# An antibody Fv against a DUF1820 domain-containing protein

A tryptophan in a loop of the target, a DUF1820 domain-containing protein, lay where the antibody's VH and VL domains met, surrounded by residues from both. Every structure described here, and every gain, loss or lack of change in binding, was a computational estimate rather than a measurement.

Target sequence: MAAKPIYRVVFHQQGEVWELYAREIFQSDLWGFIEIEEFVFQDGSKLVVDPSADKLRHTFDGVTRSYLPINSIVRIDEVEREGPARAVKSEGRIAEFPRAPMPPPKGER

Starting Fv: VH: QVQLQESGPGLVKPSQTLSLTCSFSGFSLSNWAYAVGWIRQPSGKGLEWLAHINNKDIKTYNPSLKSRLTISKDTSKNQVSLKITSVTAADTAVYFCARFFILELNFDSWGQGTLVTVSS VL: DIQMTQSTSSLSASVGDRVTITCRASQSIDGYLNWYQQKPGKAVKLLIYWASNLQSGVPSRFSGSGSGTDYTLTISSLQQEDFATYFCQQVLEFPLTFGQGTKLEIK

Numbering is sequential along each chain. Binder residues are marked VH or VL, and unmarked residues belong to the target. Besides that tryptophan, Trp31, the site comprised a strand running from Glu24 to Ser28, a hydrophobic patch around Ile34 and Ile76, the helical residues Ile70 and Asn71, and a proline-rich tail.

## The isoleucine patch and its neighbors

The first mutant carried VH Leu103Phe, in CDR-H3, where the leucine had rested against Ile34, Ile73 and Ile76. The predicted hold on the target was far looser than that of the starting design, which remained the running best. No reliable bound structure emerged. A rigid aromatic ring probably could not fit among the isoleucines as the smaller, branched leucine had.

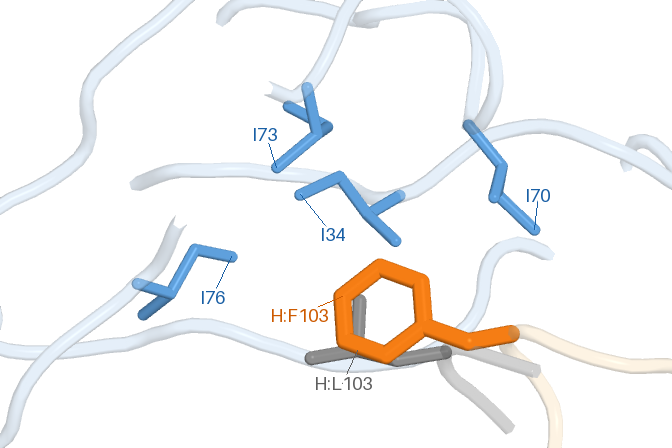
VH Leu103Phe, with the old side chain in gray, the new one in orange, and target residues Ile34, Ile70, Ile73 and Ile76 in blue. The close-ups each come from a single predicted structure, whose polar contacts are dashed; the discussion ignores those that don't recur across predictions.

VH Ile102Trp was paired with VL Tyr32Arg. The CDR-H3 isoleucine had lain against Gln27, while the CDR-L1 tyrosine had only grazed Asn71 and Pro98. This mutant was predicted to be much less able to bind, and it could not be placed with confidence. Either the added bulk or the new charge could have been responsible.

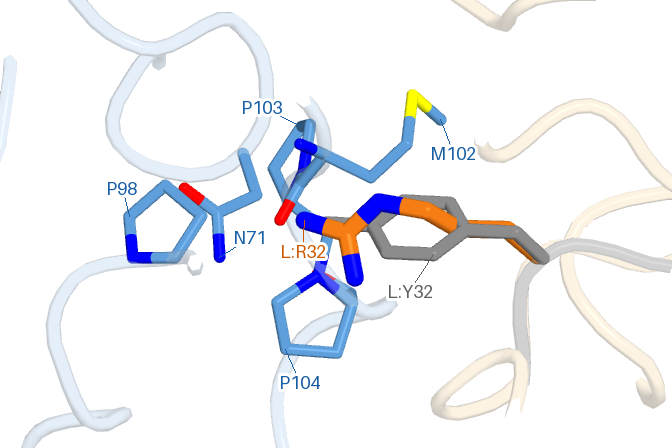
VL Tyr32Arg, overlaid on the earlier pose near Asn71, Pro98 and Met102.

The same positions next received VH Ile102His, beside Gln27, and VL Tyr32Ala, near Asn71 and Pro98. The computed effect on binding was strongly detrimental, and the new contacts were uncertain. A polar ring may have been a poor substitute for isoleucine, or alanine may have left a gap; the pairing did not distinguish these possibilities.

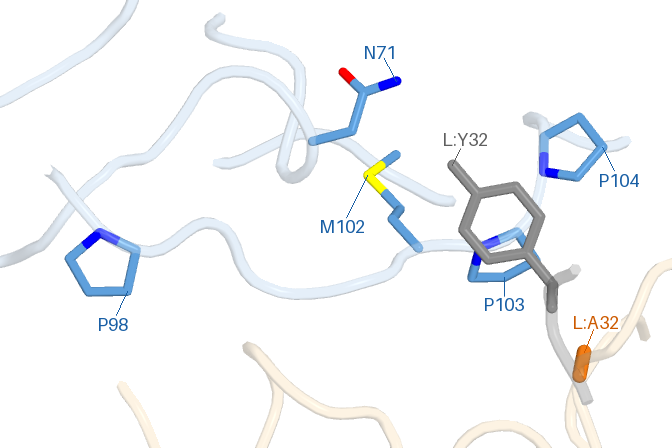
VL Tyr32Ala beside Asn71, Pro98 and Met102.

## CDR-L3 at the tryptophan loop and CDR-H2 along the strand

VL Leu92Asn altered a CDR-L3 residue whose backbone had formed a hydrogen bond with Trp31. The modelled hold was neither appreciably tighter nor looser, and the edit was not kept. The asparagine merely brushed Trp31, Pro101 and Met102, which suggested that neither the leucine side chain nor that hydrogen bond was essential.

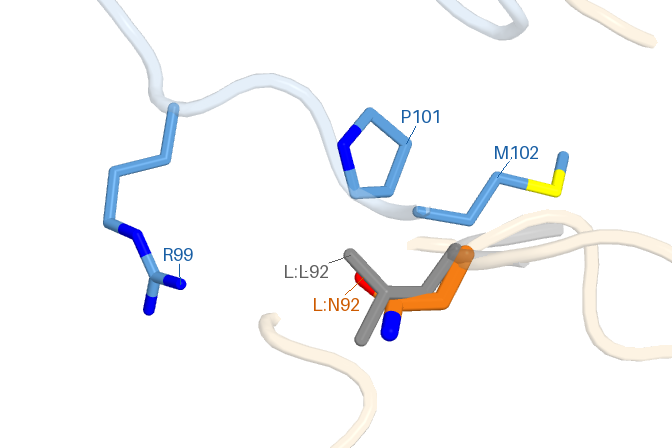
VL Leu92Asn beside Arg99, Pro101 and Met102.

VL Leu92Met, at the same backbone contact with Trp31, came with VH Lys56Ala. That CDR-H2 lysine had formed a salt bridge with Glu24 and leaned on Phe26. The pair was predicted to leave the Fv far less able to bind, and gave no dependable complex. Alanine could supply neither the lysine's charge nor its reach, making it the likelier cause, although the methionine was not tested alone.

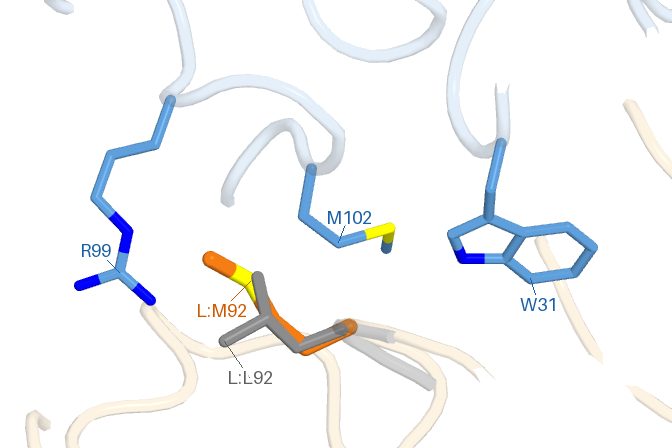
VL Leu92Met, overlaid on the earlier pose near Trp31, Arg99 and Met102.

Another mutant combined VH Asn54Leu with VL Tyr32Phe. The CDR-H2 asparagine had been hydrogen-bonded to the backbone of Gln27, and the tyrosine had lightly touched Asn71 and Pro98. The estimated effect was highly unfavorable, with the binding orientation left unresolved. Leucine has no polar side-chain group, so it may have deprived the target's backbone of a partner.

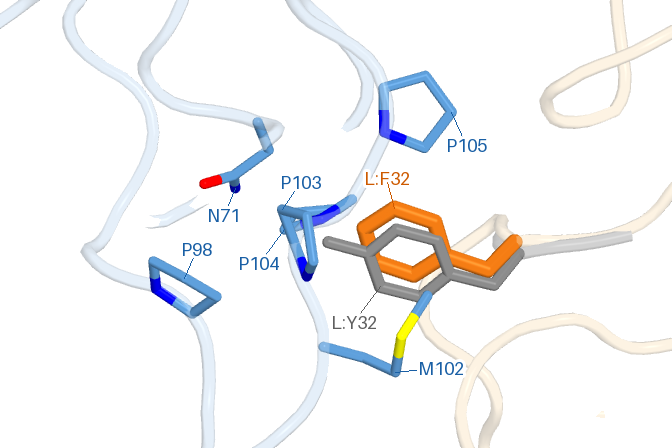
VL Tyr32Phe, overlaid on the earlier pose near Asn71, Pro98 and Met102.

VH Asn54Leu was also tried with VH Asn55Met, replacing both the partner of Gln27 and a neighbor that had skimmed Phe26. The predicted grip was much looser, and no trustworthy pose was found. The recurrence of VH Asn54Leu pointed toward the missing hydrogen bond, without isolating it.

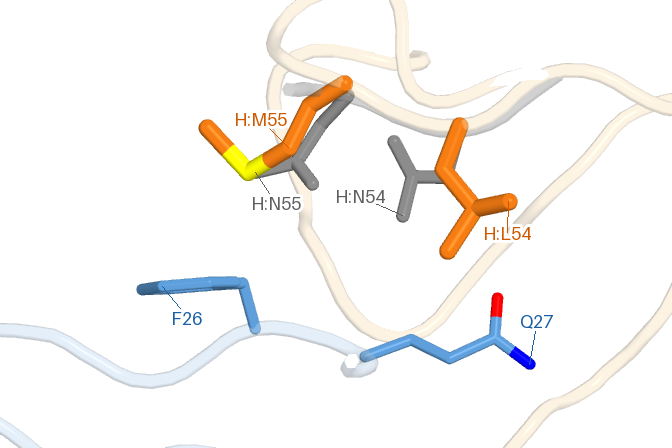
VH Asn54Leu and VH Asn55Met, overlaid on the earlier pose beside Phe26 and Gln27.

VH Lys56Leu changed only the lysine that had engaged Glu24 and Phe26. The mutant was computed to be far less able to bind, and its contacts could not be assigned. Leucine retained hydrocarbon that might have met Phe26 but offered Glu24 no charge, so the salt bridge probably mattered, as the alanine mutant had also suggested.

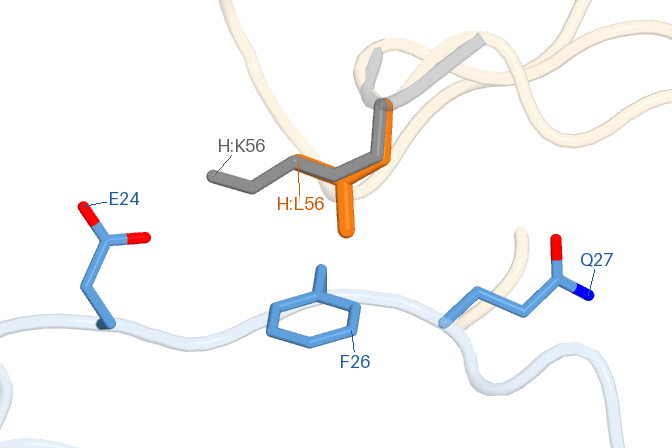
VH Lys56Leu, overlaid on the earlier pose beside Glu24, Phe26 and Gln27.

## CDR-H1 and CDR-L1

VH Trp32Tyr replaced the CDR-H1 tryptophan that had spanned Tyr7, Ile25, Ile34 and Ile76. Its predicted effect on binding was severely detrimental, and no well-defined complex resulted. Aromatic character alone was apparently insufficient: the smaller, more polar phenol probably could not cover this hydrophobic surface as the indole had.

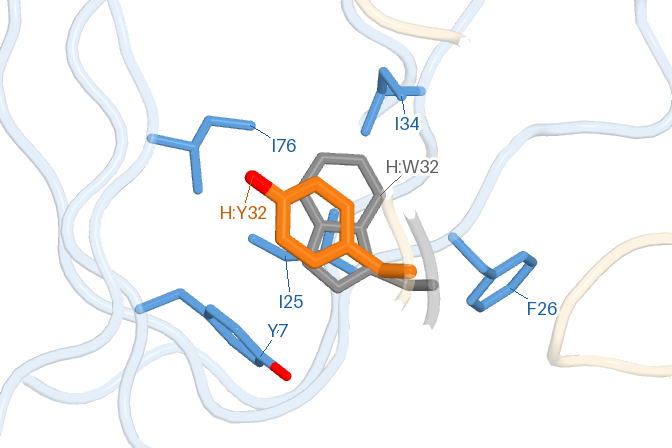
VH Trp32Tyr among Tyr7, Ile25, Phe26, Ile34 and Ile76.

VH Phe101Val was introduced together with VL Asp30Met. The CDR-H3 phenylalanine had made no consistent contact with the target, whereas the CDR-L1 aspartate had lain against Arg99 in a salt bridge. The modelled hold was tighter, and this mutant became the running best, carrying both edits forward.

Neither new side chain touched the target steadily. Instead the pose shifted, and VL Trp50 in CDR-L2, already against Ile70 and Asn71, gained contacts with Arg99, Ala100 and Pro101. This packing on the tail may have outweighed the lost salt bridge, but neither edit could be credited separately.

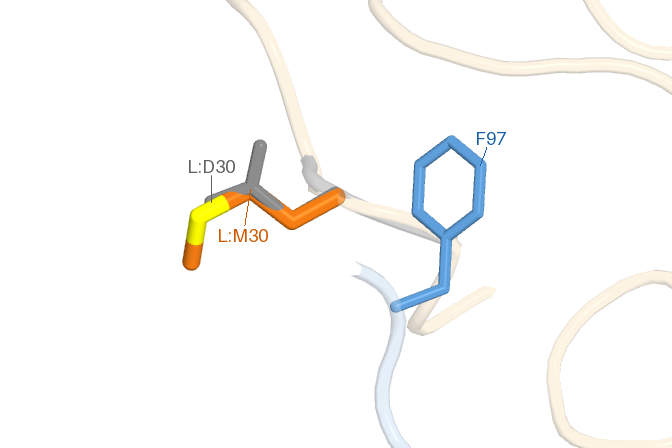
VL Asp30Met, with the earlier binder superposed on the mutant's pose and target Phe97 shown.

On this background VL Tyr32Phe was tested alone, at a tyrosine that now formed a hydrogen bond with Asn71. The Fv was predicted to be about as able to bind as before, and the tyrosine stayed. Phenylalanine still packed against Asn71, implying that the hydroxyl added little. The result also cast further suspicion on VH Asn54Leu in the earlier pairing, although the background differed.

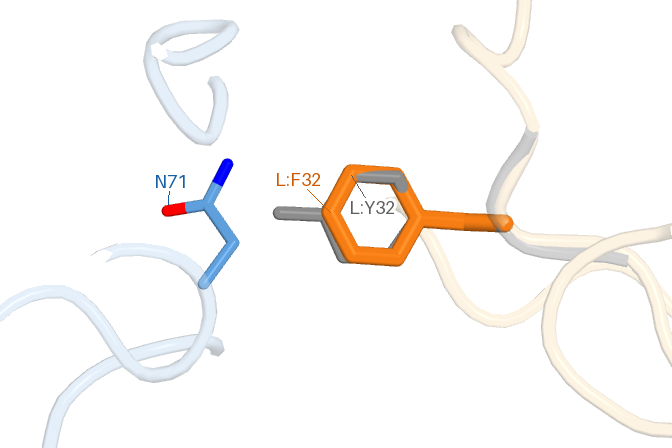
VL Tyr32Phe beside Asn71, with the earlier binder superposed on the mutant's pose.

## Aliphatic contacts of CDR-H3 and CDR-H2

VH Leu103Tyr returned to the leucine that, in the running best, touched Ile34, Ile76 and Pro101. The computed effect was very unfavorable, and the mutant had no convincing placement. As with phenylalanine, the ring was probably too large for the space, and here it also brought a hydroxyl to a nonpolar patch.

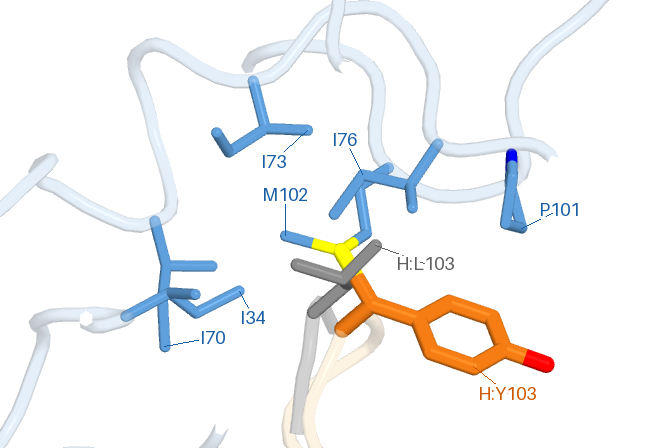
VH Leu103Tyr among Ile34, Ile70, Ile73, Ile76 and Pro101.

VH Ile58Phe enlarged a CDR-H2 residue that had sat against Phe26 and Asp29. The predicted hold was looser, though the loss was less drastic than with the tyrosine. The phenylalanine lay on Ser28 instead, and in the shifted pose VL Trp50 lost Pro101 while VL Leu92 regained its backbone hydrogen bond to Trp31. Accommodating the ring seemed to cost packing both locally and across the interface.

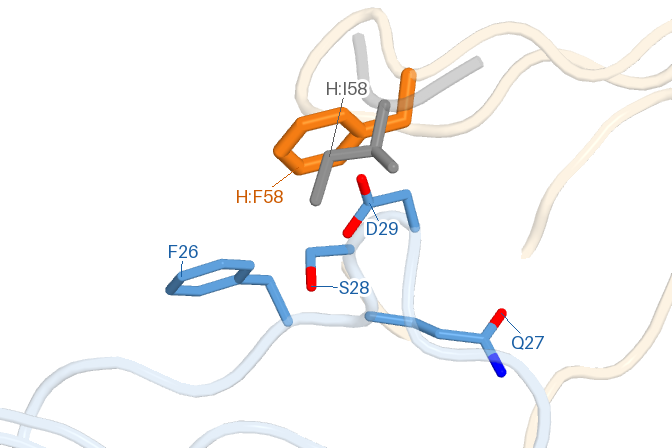
VH Ile58Phe beside Phe26, Gln27, Ser28 and Asp29.

## Around Trp31 and Gln27

VH Leu105Met and VL Leu96Tyr together replaced leucines that had flanked Trp31, the VH residue also reaching Ile70. The mutant was predicted to be much less able to bind, and its bound geometry remained unclear. Tyrosine may have crowded the target's indole, or the more flexible methionine may have supported it less well.

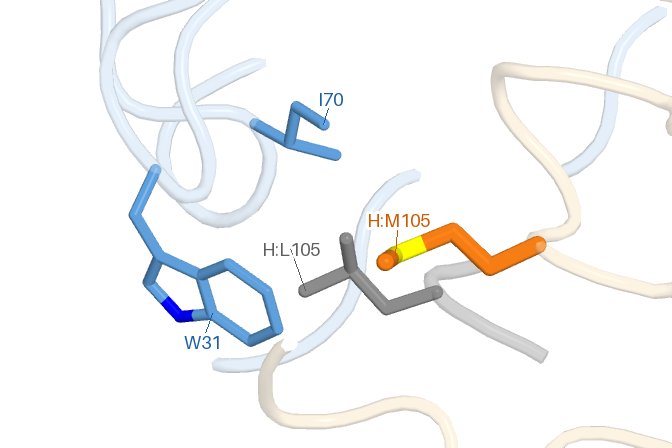
VH Leu105Met beside Trp31 and Ile70.

VH Ala35Lys was combined with VL Tyr32Leu. The CDR-H1 alanine had scarcely reached Gln27, and the tyrosine had been hydrogen-bonded to Asn71. The estimated effect on binding was strongly detrimental, and no contacts could be read with confidence. A long, charged side chain may not have fitted in the alanine's place. Alternatively, VL position 32 may have needed a ring, though its ring was never removed without a second edit.

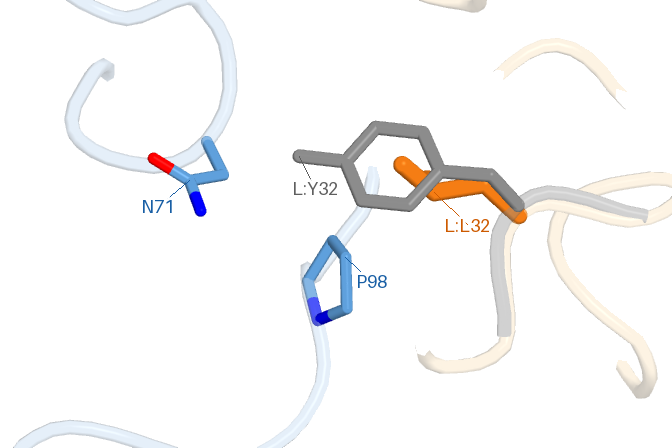
VL Tyr32Leu, overlaid on the earlier pose near Asn71 and Pro98.

VH Asn54Tyr and VL Phe94Leu changed, respectively, the hydrogen-bonding partner of the Gln27 backbone and a CDR-L3 ring that had pressed on Trp31. The modelled hold was far looser. The leucine still met Trp31, but the tyrosine lay against Gln27 without the hydrogen bond. The pose moved, separating VH Ile58 from Asp29 and VL Trp50 from Arg99. As with leucine at VH position 54, loss of the bond to the strand was a plausible cause.

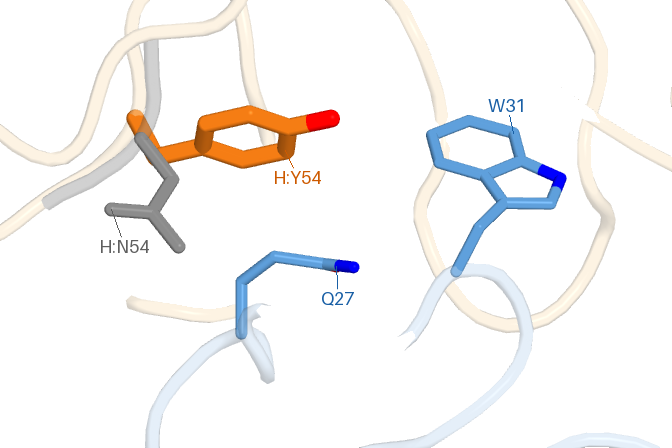
VH Asn54Tyr near Gln27 and Trp31.

VL Phe94Leu was then made alone, replacing the same ring against Trp31. It was predicted to leave the Fv better able to bind, and it joined the running best. The leucine kept the contact with Trp31, while VL Trp50 lost Arg99. These contacts did not explain the gain, though a smaller side chain may have fitted the indole more comfortably. The comparison did implicate VH Asn54Tyr in the preceding loss.

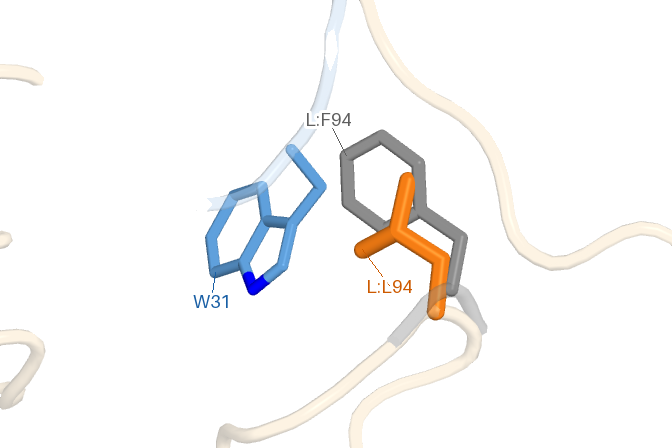
VL Phe94Leu beside Trp31.

## The interface as a whole

The best design overall carried VH Phe101Val, VL Asp30Met and VL Phe94Leu. It was predicted to bind far better than the starting Fv, and its interface was modelled with confidence.

Final Fv: VH: QVQLQESGPGLVKPSQTLSLTCSFSGFSLSNWAYAVGWIRQPSGKGLEWLAHINNKDIKTYNPSLKSRLTISKDTSKNQVSLKITSVTAADTAVYFCARFVILELNFDSWGQGTLVTVSS VL: DIQMTQSTSSLSASVGDRVTITCRASQSIMGYLNWYQQKPGKAVKLLIYWASNLQSGVPSRFSGSGSGTDYTLTISSLQQEDFATYFCQQVLELPLTFGQGTKLEIK

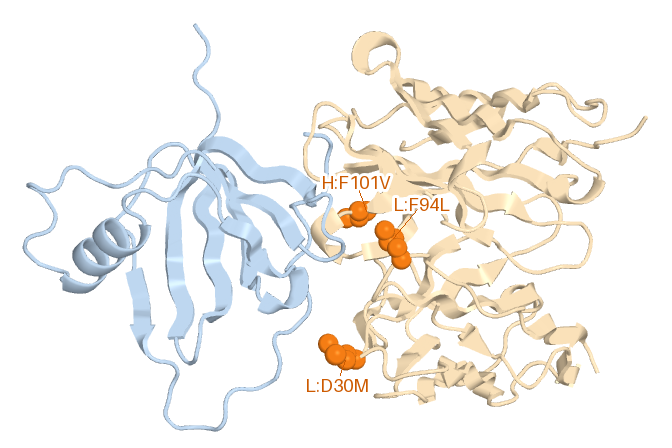
The whole final complex, with the target in pale blue, the binder in pale orange and the side chains that differ from the start as orange spheres.

The predictions favored a binder that enclosed Trp31 in a largely nonpolar pocket, built from VH His52, VH Phe100, VH Leu105, VL Leu94 and VL Leu96, with a backbone hydrogen bond from VL Val91. Leucine was preferred to phenylalanine at VL position 94. On the hydrophobic patch they favored a broad tryptophan at VH position 32 and a compact leucine at VH position 103. Along the strand they favored asparagine at VH position 54 for the Gln27 backbone, lysine at VH position 56 for Glu24, and isoleucine at VH position 58 against Phe26 and Asp29.

The side facing the helix and tail, where VL Trp50 packed, appeared more tolerant. VL position 32 accepted tyrosine or phenylalanine, VL position 92 accepted asparagine, and the salt bridge to Arg99 was dispensable. The changes to avoid, according to the predictions, were aromatic rings at VH positions 58 and 103, a smaller ring at VH position 32, and the removal of the strand's polar partners at VH positions 54 and 56.